# Designing a minibinder against YwzG

The target was the DNA-binding protein YwzG: MSQQEMLKGNTETLLLSLLLLEPMYGYQIVKEINTRSSGYFDFKEGTLYPALHRMERDGLIEGRWQNTPGGMRRRYYYITLKGRFVLTDRQAEWQRFSRAMNSVIARSTVQPEG

The starting minibinder was: MSRRRRSPRYQRALREAFREPMKGSPRAEELLRRAGGENLEALIVEAWKEFSPEQKARFKAAVEEIEAQ

This is the structural model for those sequences.
Amino acid sequence: MSQQEMLKGNTETLLLSLLLLEPMYGYQIVKEINTRSSGYFDFKEGTLYPALHRMERDGLIEGRWQNTPGGMRRRYYYITLKGRFVLTDRQAEWQRFSRAMNSVIARSTVQPEG
Amino acid sequence: MSRRRRSPRYQRALREAFREPMKGSPRAEELLRRAGGENLEALIVEAWKEFSPEQKARFKAAVEEIEAQ
Repeated sequence: MSQQEMLKGNTETLLLSLLLLEPMYGYQIVKEINTRSSGYFDFKEGTLYPALHRMERDGLIEGRWQNTPGGMRRRYYYITLKGRFVLTDRQAEWQRFSRAMNSVIARSTVQPEG
Repeated sequence: MSRRRRSPRYQRALREAFREPMKGSPRAEELLRRAGGENLEALIVEAWKEFSPEQKARFKAAVEEIEAQ
């Protein structure tokens, strides 16, 4: 519910962040997000693949068919240079937002100097 | 699975496209002279943070043209 609304607003950023580490196929992406968020994000297939299609259309990622180590063919997604620009801008926006939020929240709970 | 390798033609095109928004910046031109092919994209991403919205739009369009070829 609340996590799903947050996920909607941040799907591109999460996907680009993972693909910056290495190329991945769809199932791998779902697994990595779940693991890294300790289950906070629960990607559904109905959310993942439409987002991947939009990102491919917009030139942020590129899909290629490749064999996995087990010999299965999977569509691996690669971040493009344009995708790296978008991720960079989104990370900067997030850091500004986080600093602003923490400044307000910390004003309410300023720690004493020891 | 190997990383995508960039051709010298692609790298040359990126350098040319990047030079325009950084024209007149001695630091950016020095960084370009020192950059090897493998770290060119990383340097471009760092410089991207300093581009104006107009520079970002123009450079992004140039990159799209290069990658469409």

All structures and binding outcomes described here were computed predictions, and none was measured.

1. The first design carried V45K. Val45, in the binder's third helix, rested against the target's Arg84 and Phe85. Predicted binding with V45K worsened sharply, and the starting design remained the reference, the best so far. The variant had no reliable placement on the target. Lysine probably suited the spot poorly because it put a long, positively charged side chain beside an aromatic ring and an arginine.

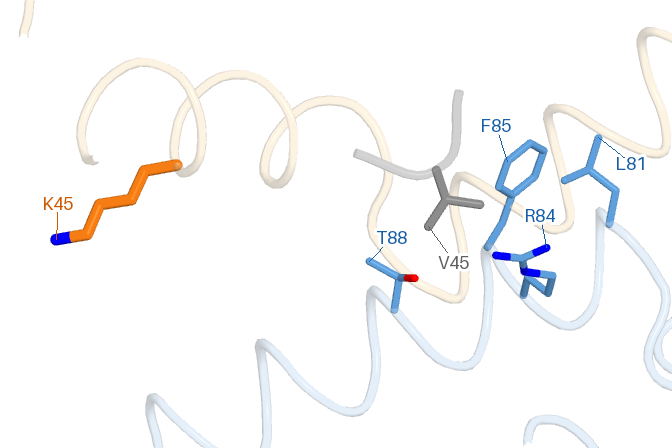
V45K laid onto the earlier design's pose near the target's Arg84 and Phe85, with the old side chain in gray, the new one in orange and target residues in blue. These views use one predicted model apiece and draw its polar contacts as dashes; some don't hold up in repeat predictions, and the text doesn't count them.

2. E64H changed a glutamate in the binder's fourth helix that lay against the target's Lys82 and formed a salt bridge with it. This design outperformed the reference in the prediction and took its place. His64 kept the contact with Lys82 without the salt bridge. Elsewhere, the binder's Trp48 gained a hydrogen bond to the backbone of target Phe85, and its Glu67 settled against target Leu81 and hydrogen-bonded to that residue's backbone. The benefit may have come from this closer seating of the binder.

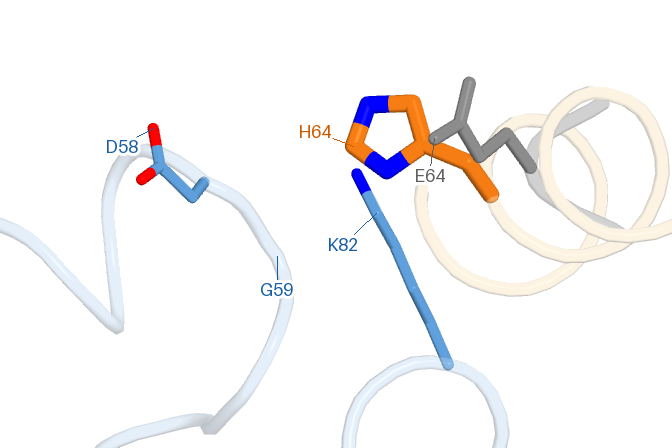
E64H with the target's Asp58, Gly59 and Lys82.

3. E67P replaced the binder's Glu67, near the end of the fourth helix, which touched the target's Thr80 and Leu81 and bonded to the Leu81 backbone. On this prediction, E67P would make binding much weaker, so it was dropped. No dependable complex emerged. Proline has no side-chain group that can form a hydrogen bond, and it also disrupts helices, so it may have removed an anchor and distorted the helix at once.

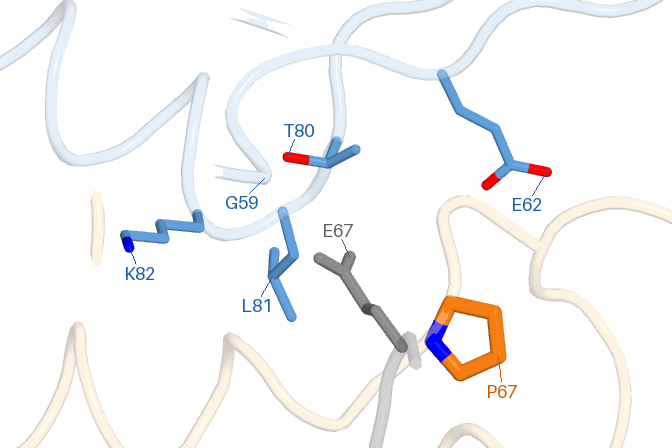
E67P with the target's Thr80, Leu81 and Lys82.

4. K56Y altered the binder's Lys56, early in the fourth helix, which formed a salt bridge with the target's Asp89. What K56Y did to predicted binding was weaken it greatly, and the reference stood. The binder's position on the target became uncertain. A neutral tyrosine cannot balance the negative charge of aspartate, and its rigid ring may have been hard to fit where a flexible lysine had reached across.

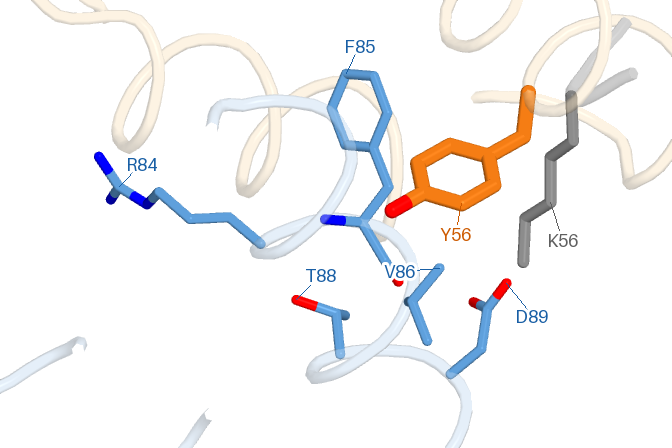
K56Y laid onto the earlier design's pose, with the target's Phe85, Thr88 and Asp89.

5. E67D shortened the binder glutamate that met the target's Thr80 and Leu81, while keeping its charge. Set against the reference, the variant's modelled binding was inferior, and it was not kept. Asp67 made no lasting contact with the target, and the binder's His64 came away from target Lys82. Charge alone was evidently not enough. With one methylene fewer, the carboxylate probably fell short of the Leu81 backbone.

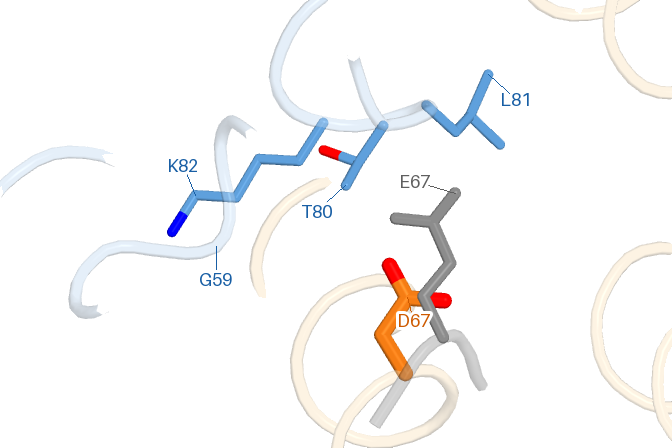
E67D with the target's Thr80, Leu81 and Lys82.

6. V63Y put a large aromatic residue in place of Val63, which sat in the binder's fourth helix against the target's Leu81 and Phe85. Expected binding with V63Y fell steeply, and valine stayed. The prediction offered no trustworthy arrangement of the two proteins. A space that suited valine between two hydrophobic target residues probably had no room for a tyrosine ring and its polar hydroxyl.

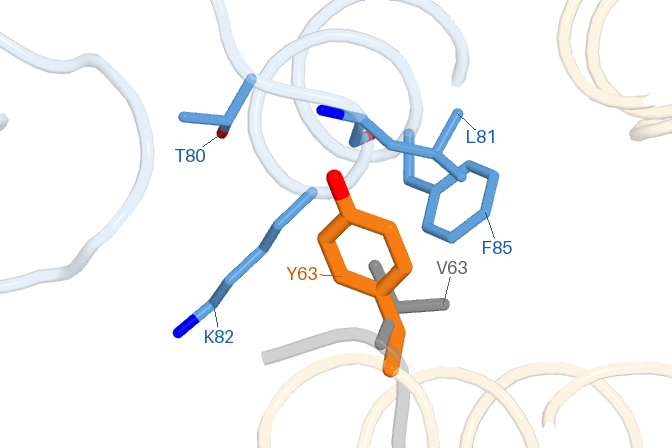
V63Y laid onto the earlier design's pose, with the target's Leu81, Lys82 and Phe85.

7. F59T exchanged the binder's Phe59, a fourth-helix residue lying against the target's Phe85, for a small polar one. The design underperformed the reference in predicted binding and was set aside. Thr59 still reached Phe85, but farther along the helix the binder's Lys60 and His64 lost target Lys82, and its Glu67 no longer rested on target Leu81. The phenylalanine's bulk may have helped hold the whole helix in position.

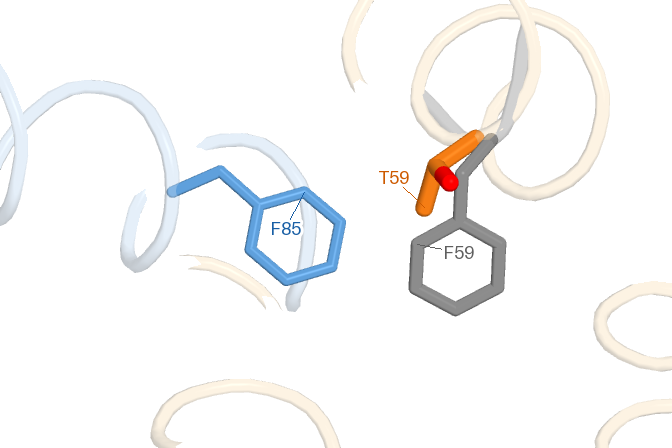
F59T with the target's Phe85.

8. M1I changed the first residue of the binder's N-terminal loop, where Met1 had no stable target contact in the current reference. The prediction was that M1I would strengthen binding, and this design became the reference. Ile1 only grazed the target's Tyr78, while the binder's Val63 gained contact with target Lys82 and its His64 formed a hydrogen bond to the same lysine. Those gains were far along the chain, and the faint local contact did not explain them.

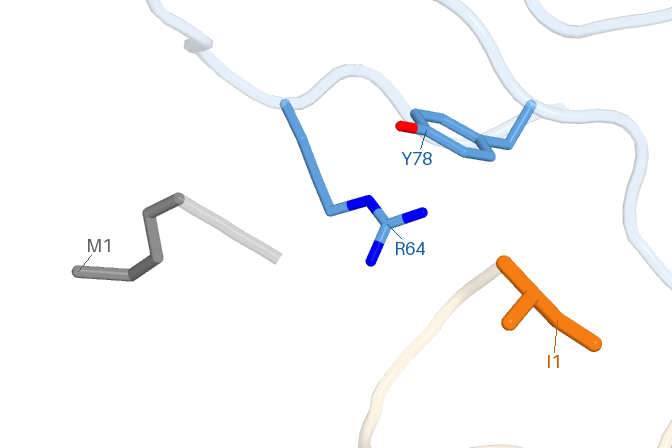
M1I, with the old binder laid onto the new pose, near the target's Arg64 and Tyr78.

9. R4E and K49R were made together. The binder's Arg4, in the N-terminal loop, formed a salt bridge with the target's Glu62, and its Lys49, in the third helix, leaned on target Thr88. The pair weakened computed binding considerably, and neither was retained. Arg49 still met Thr88, whereas Glu4 held no consistent contact. Reversing the charge near Glu62 was a plausible cause, though this design could not separate the two replacements.

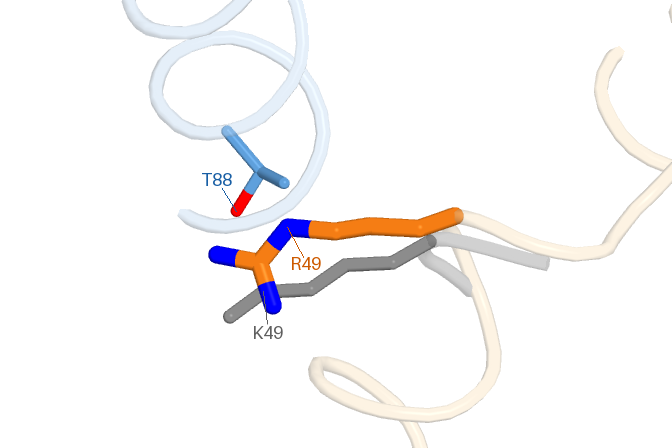
K49R with the target's Thr88.

10. V45I added one methylene to the binder valine that sat against the target's Arg84 and Phe85. Compared with the reference, this variant was predicted to bind far less well, so Val45 remained. Ile45 kept both contacts and also reached target Leu81, so the contacts alone did not account for the loss. Since lysine had also fared badly here, the site may have had little room for anything longer than valine, even a hydrophobic residue.

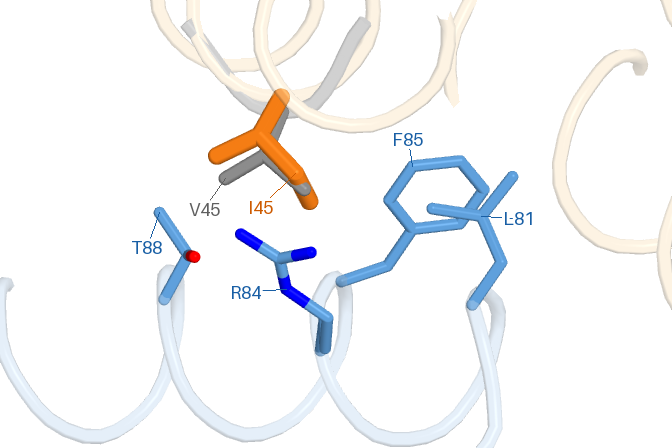
V45I with the target's Leu81, Arg84 and Phe85.

11. R4H replaced only the binder's Arg4, the salt-bridge partner of the target's Glu62. Predicted binding with R4H declined, and arginine was kept. His4 merely brushed target Arg64 and made no bridge to Glu62. Histidine is shorter and mostly uncharged at neutral pH, so this result, like the earlier design containing R4E, suggested that the position benefited from a long, positive side chain.

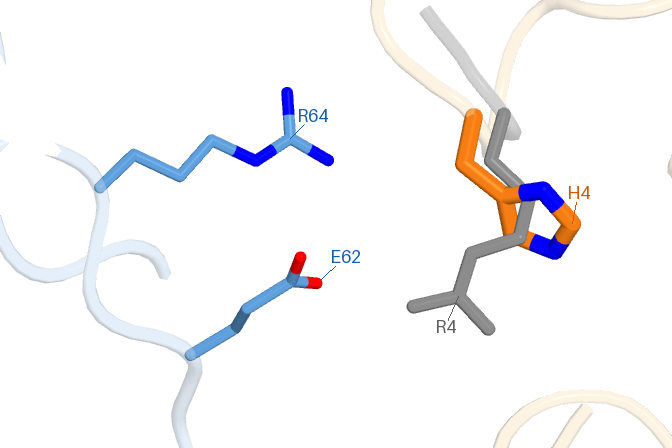
R4H with the target's Glu62 and Arg64.

12. S2R was paired with E50D. Ser2, in the binder's N-terminal loop, lightly touched the target's Arg64, while Glu50, in its third helix, had no persistent target contact. The modelled design fell far behind the reference, and both replacements were discarded. It settled into no convincing binding position. Arg2 might have been repelled by Arg64, and aspartate favors helices less than glutamate does, but neither effect was tested alone.

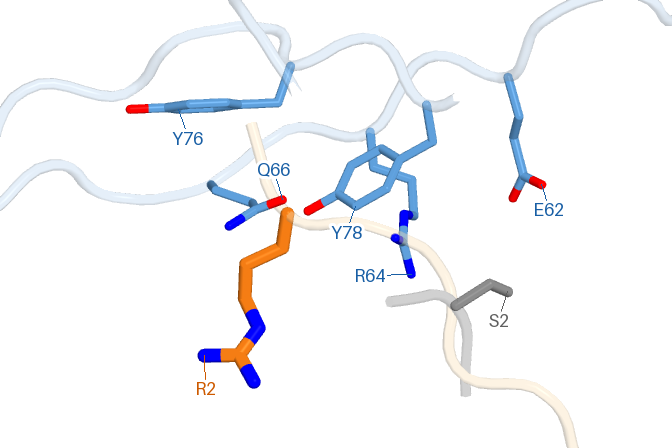
S2R laid onto the earlier design's pose, with the target's Glu62, Arg64 and Tyr78.

13. E67L placed a hydrophobic residue at the binder's position 67. In this reference, Glu67 lay against the target's Thr80 and Leu81 and hydrogen-bonded to the backbone of both Leu81 and Lys82. By the prediction, E67L would leave binding much weaker, and it was not adopted. Leu67 only skimmed target Gly59, Thr80, Leu81 and Lys82. Its side chain could not accept hydrogen bonds, and such light contact apparently made up for little.

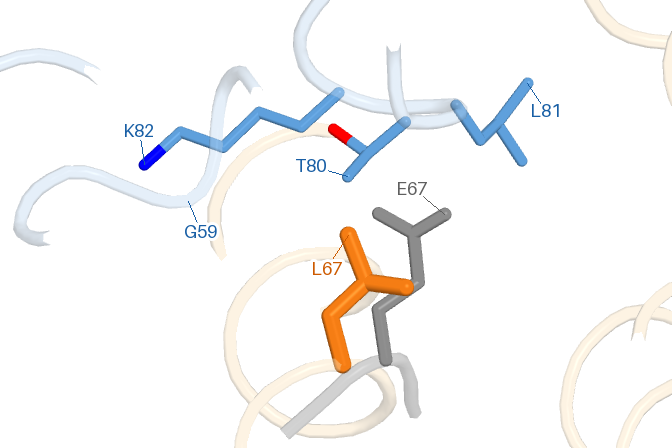
E67L with the target's Gly59, Thr80, Leu81 and Lys82.

14. E67R reversed the charge of the same binder glutamate, which bonded to the backbone at the target's Leu81 and Lys82. Its computed effect was to weaken binding greatly, leaving the reference unchanged. Arg67 formed a salt bridge with target Glu62 instead, while the binder's Val63 and His64 both lost target Lys82. The new ion pair seemed a poor exchange for the backbone bonds and the neighboring contacts they may have supported.

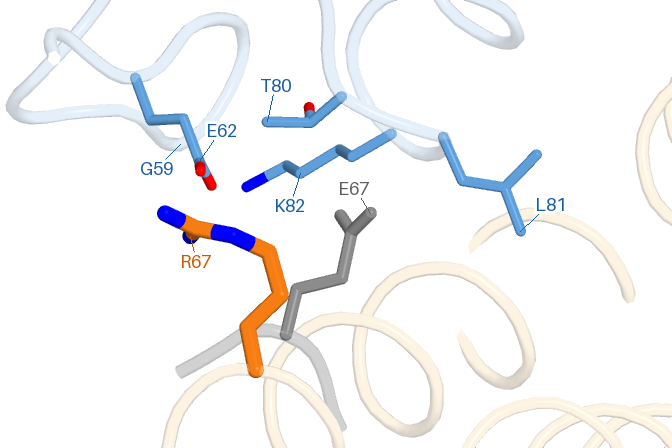
E67R with the target's Glu62, Leu81 and Lys82.

15. K60M removed the charge from Lys60, a residue in the binder's fourth helix that ran alongside the target's Lys82. Next to the reference, the variant's predicted binding proved inferior, and lysine stayed. Met60 touched both Lys82 and Phe85 of the target, and the binder's Ile1 picked up target Pro23. However, the binder's Val63 and His64 lost their hold on Lys82, including the hydrogen bond. Leaning toward Phe85 may have shifted the helix at their expense.

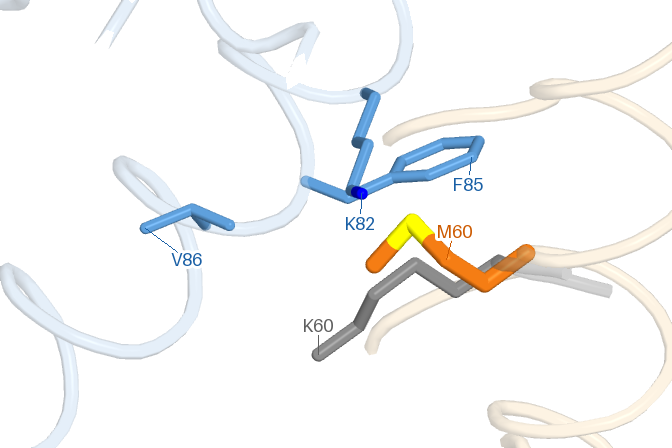
K60M with the target's Lys82 and Phe85.

16. P21E and P26E replaced prolines in the binder's first and second helices, neither of which stayed in contact with the target. Predicted binding with the pair improved, and both were carried forward in a new reference. The glutamates made no steady target contact either, and the binder's Val63 lost its contact with target Lys82, so the contacts did not explain the gain. Removing prolines may have steadied the helices, or the added negative charge may have helped, but the share of each replacement was unknown.

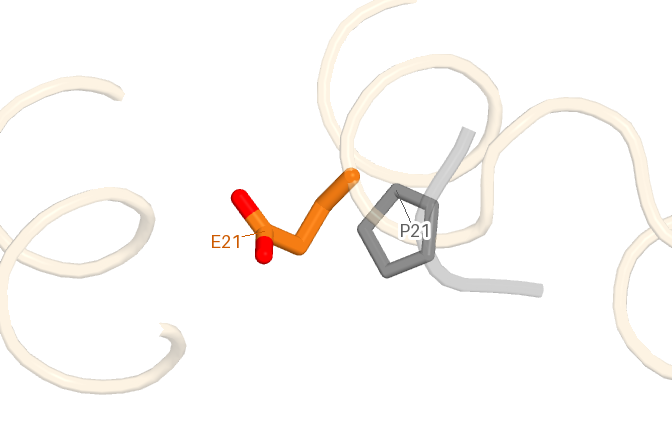
P21E, with the old binder laid onto the new pose and no target residue close enough to be drawn.

17. K60Y put a ring at the binder's position 60, where lysine still lay beside the target's Lys82. The design trailed the reference by a wide margin in the prediction and was dropped. Its placement on the target could not be trusted. Methionine and tyrosine both lacked the lysine's charge, which may have mattered, and the greater loss with tyrosine suggested that a bulky, rigid side chain was an added problem.

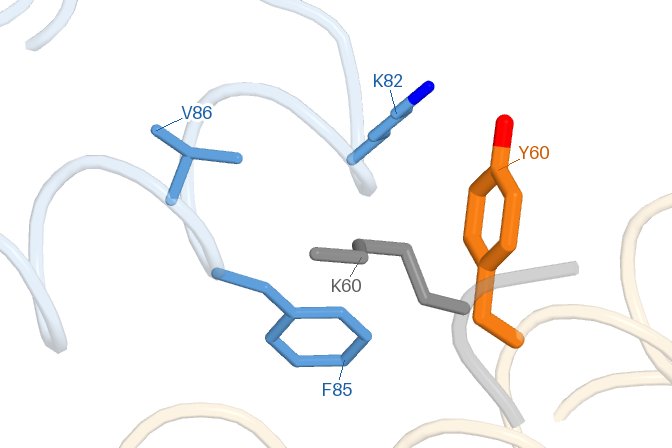
K60Y with the target's Lys82 and Phe85.

18. I1M and H64E restored two starting residues. In this reference, the binder's Ile1 rested on the target's Pro23, Gln66 and Tyr76, and its His64 touched and hydrogen-bonded to target Lys82. Together the replacements were expected to make binding weaker, so the reference held. Met1 found no stable contact. Glu64 regained its salt bridge to Lys82, but the binder's Glu67 lost target Thr80 and its bond to the Lys82 backbone. The result agreed with the earlier single replacements, without showing which reversal cost more.

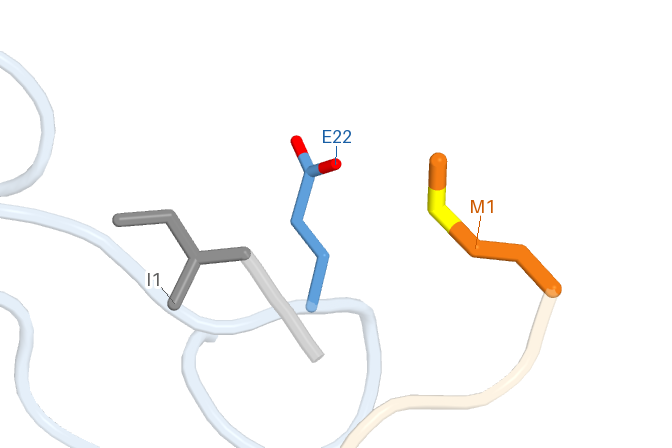
I1M, with the old binder laid onto the new pose, near the target's Glu22.

19. E67K swapped a lysine for the binder's Glu67, which still met the target's Thr80 and Leu81 and bonded to the backbone of Leu81 and Lys82. The replacement weakened modelled binding and was not kept. Lys67 touched only Thr80, and the binder's His64 lost its hydrogen bond to target Lys82. Like the other replacements here, lysine probably failed to supply what glutamate did, a hydrogen-bond acceptor with the reach to meet the target's backbone.

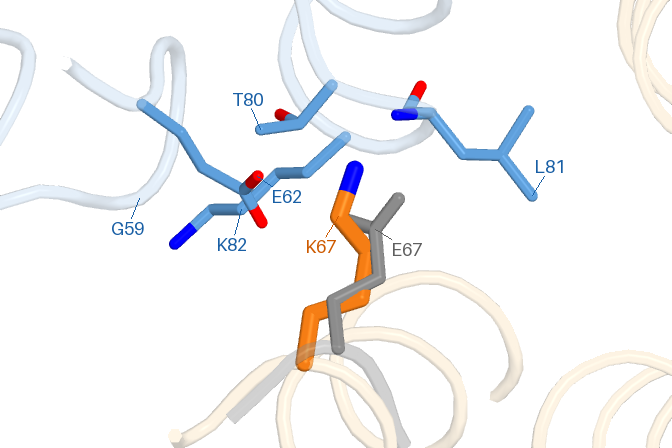
E67K with the target's Thr80, Leu81 and Lys82.

The best design overall was the one from step 16, carrying M1I, P21E, P26E and E64H. It was predicted to bind far better than the starting design, with a confidently modelled interface.

Its sequence was: ISRRRRSPRYQRALREAFREEMKGSERAEELLRRAGGENLEALIVEAWKEFSPEQKARFKAAVHEIEAQ

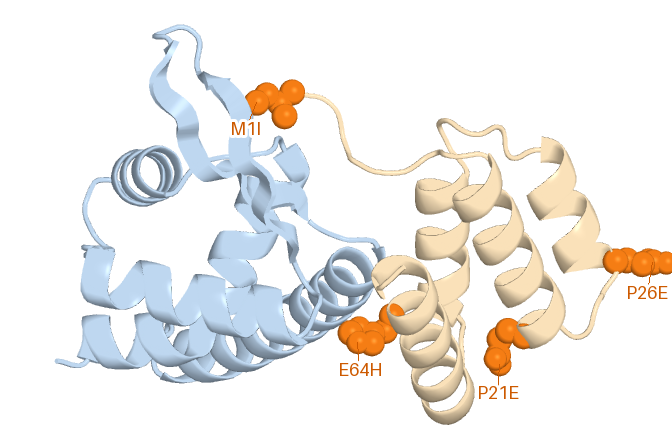
The whole final complex, with the target in pale blue, the binder in pale orange and the side chains that differ from the start as orange spheres.

The predictions favored a binder whose third and fourth helices fitted closely around the target's Leu81 and Phe85. That fit called for small hydrophobic valines at binder positions 45 and 63 and a large phenylalanine at 59. The binder's Leu14, Glu41, Ile44 and Trp48 also covered this patch, though they were never varied.

Around the patch, the predictions favored specific polar partners. These were Lys56 for the target's Asp89, Lys60 and His64 beside the target's Lys82, and Arg4 for the target's Glu62. Glutamate at binder position 67, bonded to the backbone of target Leu81 and Lys82, was preferred over every alternative tried. Isoleucine was favored at the binder's N-terminus, as was the pair of glutamates replacing its prolines at 21 and 26, for less clear reasons.

The changes to avoid, on these predictions, were larger side chains at binder positions 45 and 63, a small polar one at 59, tyrosine at 56 or 60, methionine at 60, and loss of the positive charge at 4. An extra contact or salt bridge was no guarantee of better predicted binding, especially when it came at the cost of the fourth helix's hold on the target's Leu81 and Lys82.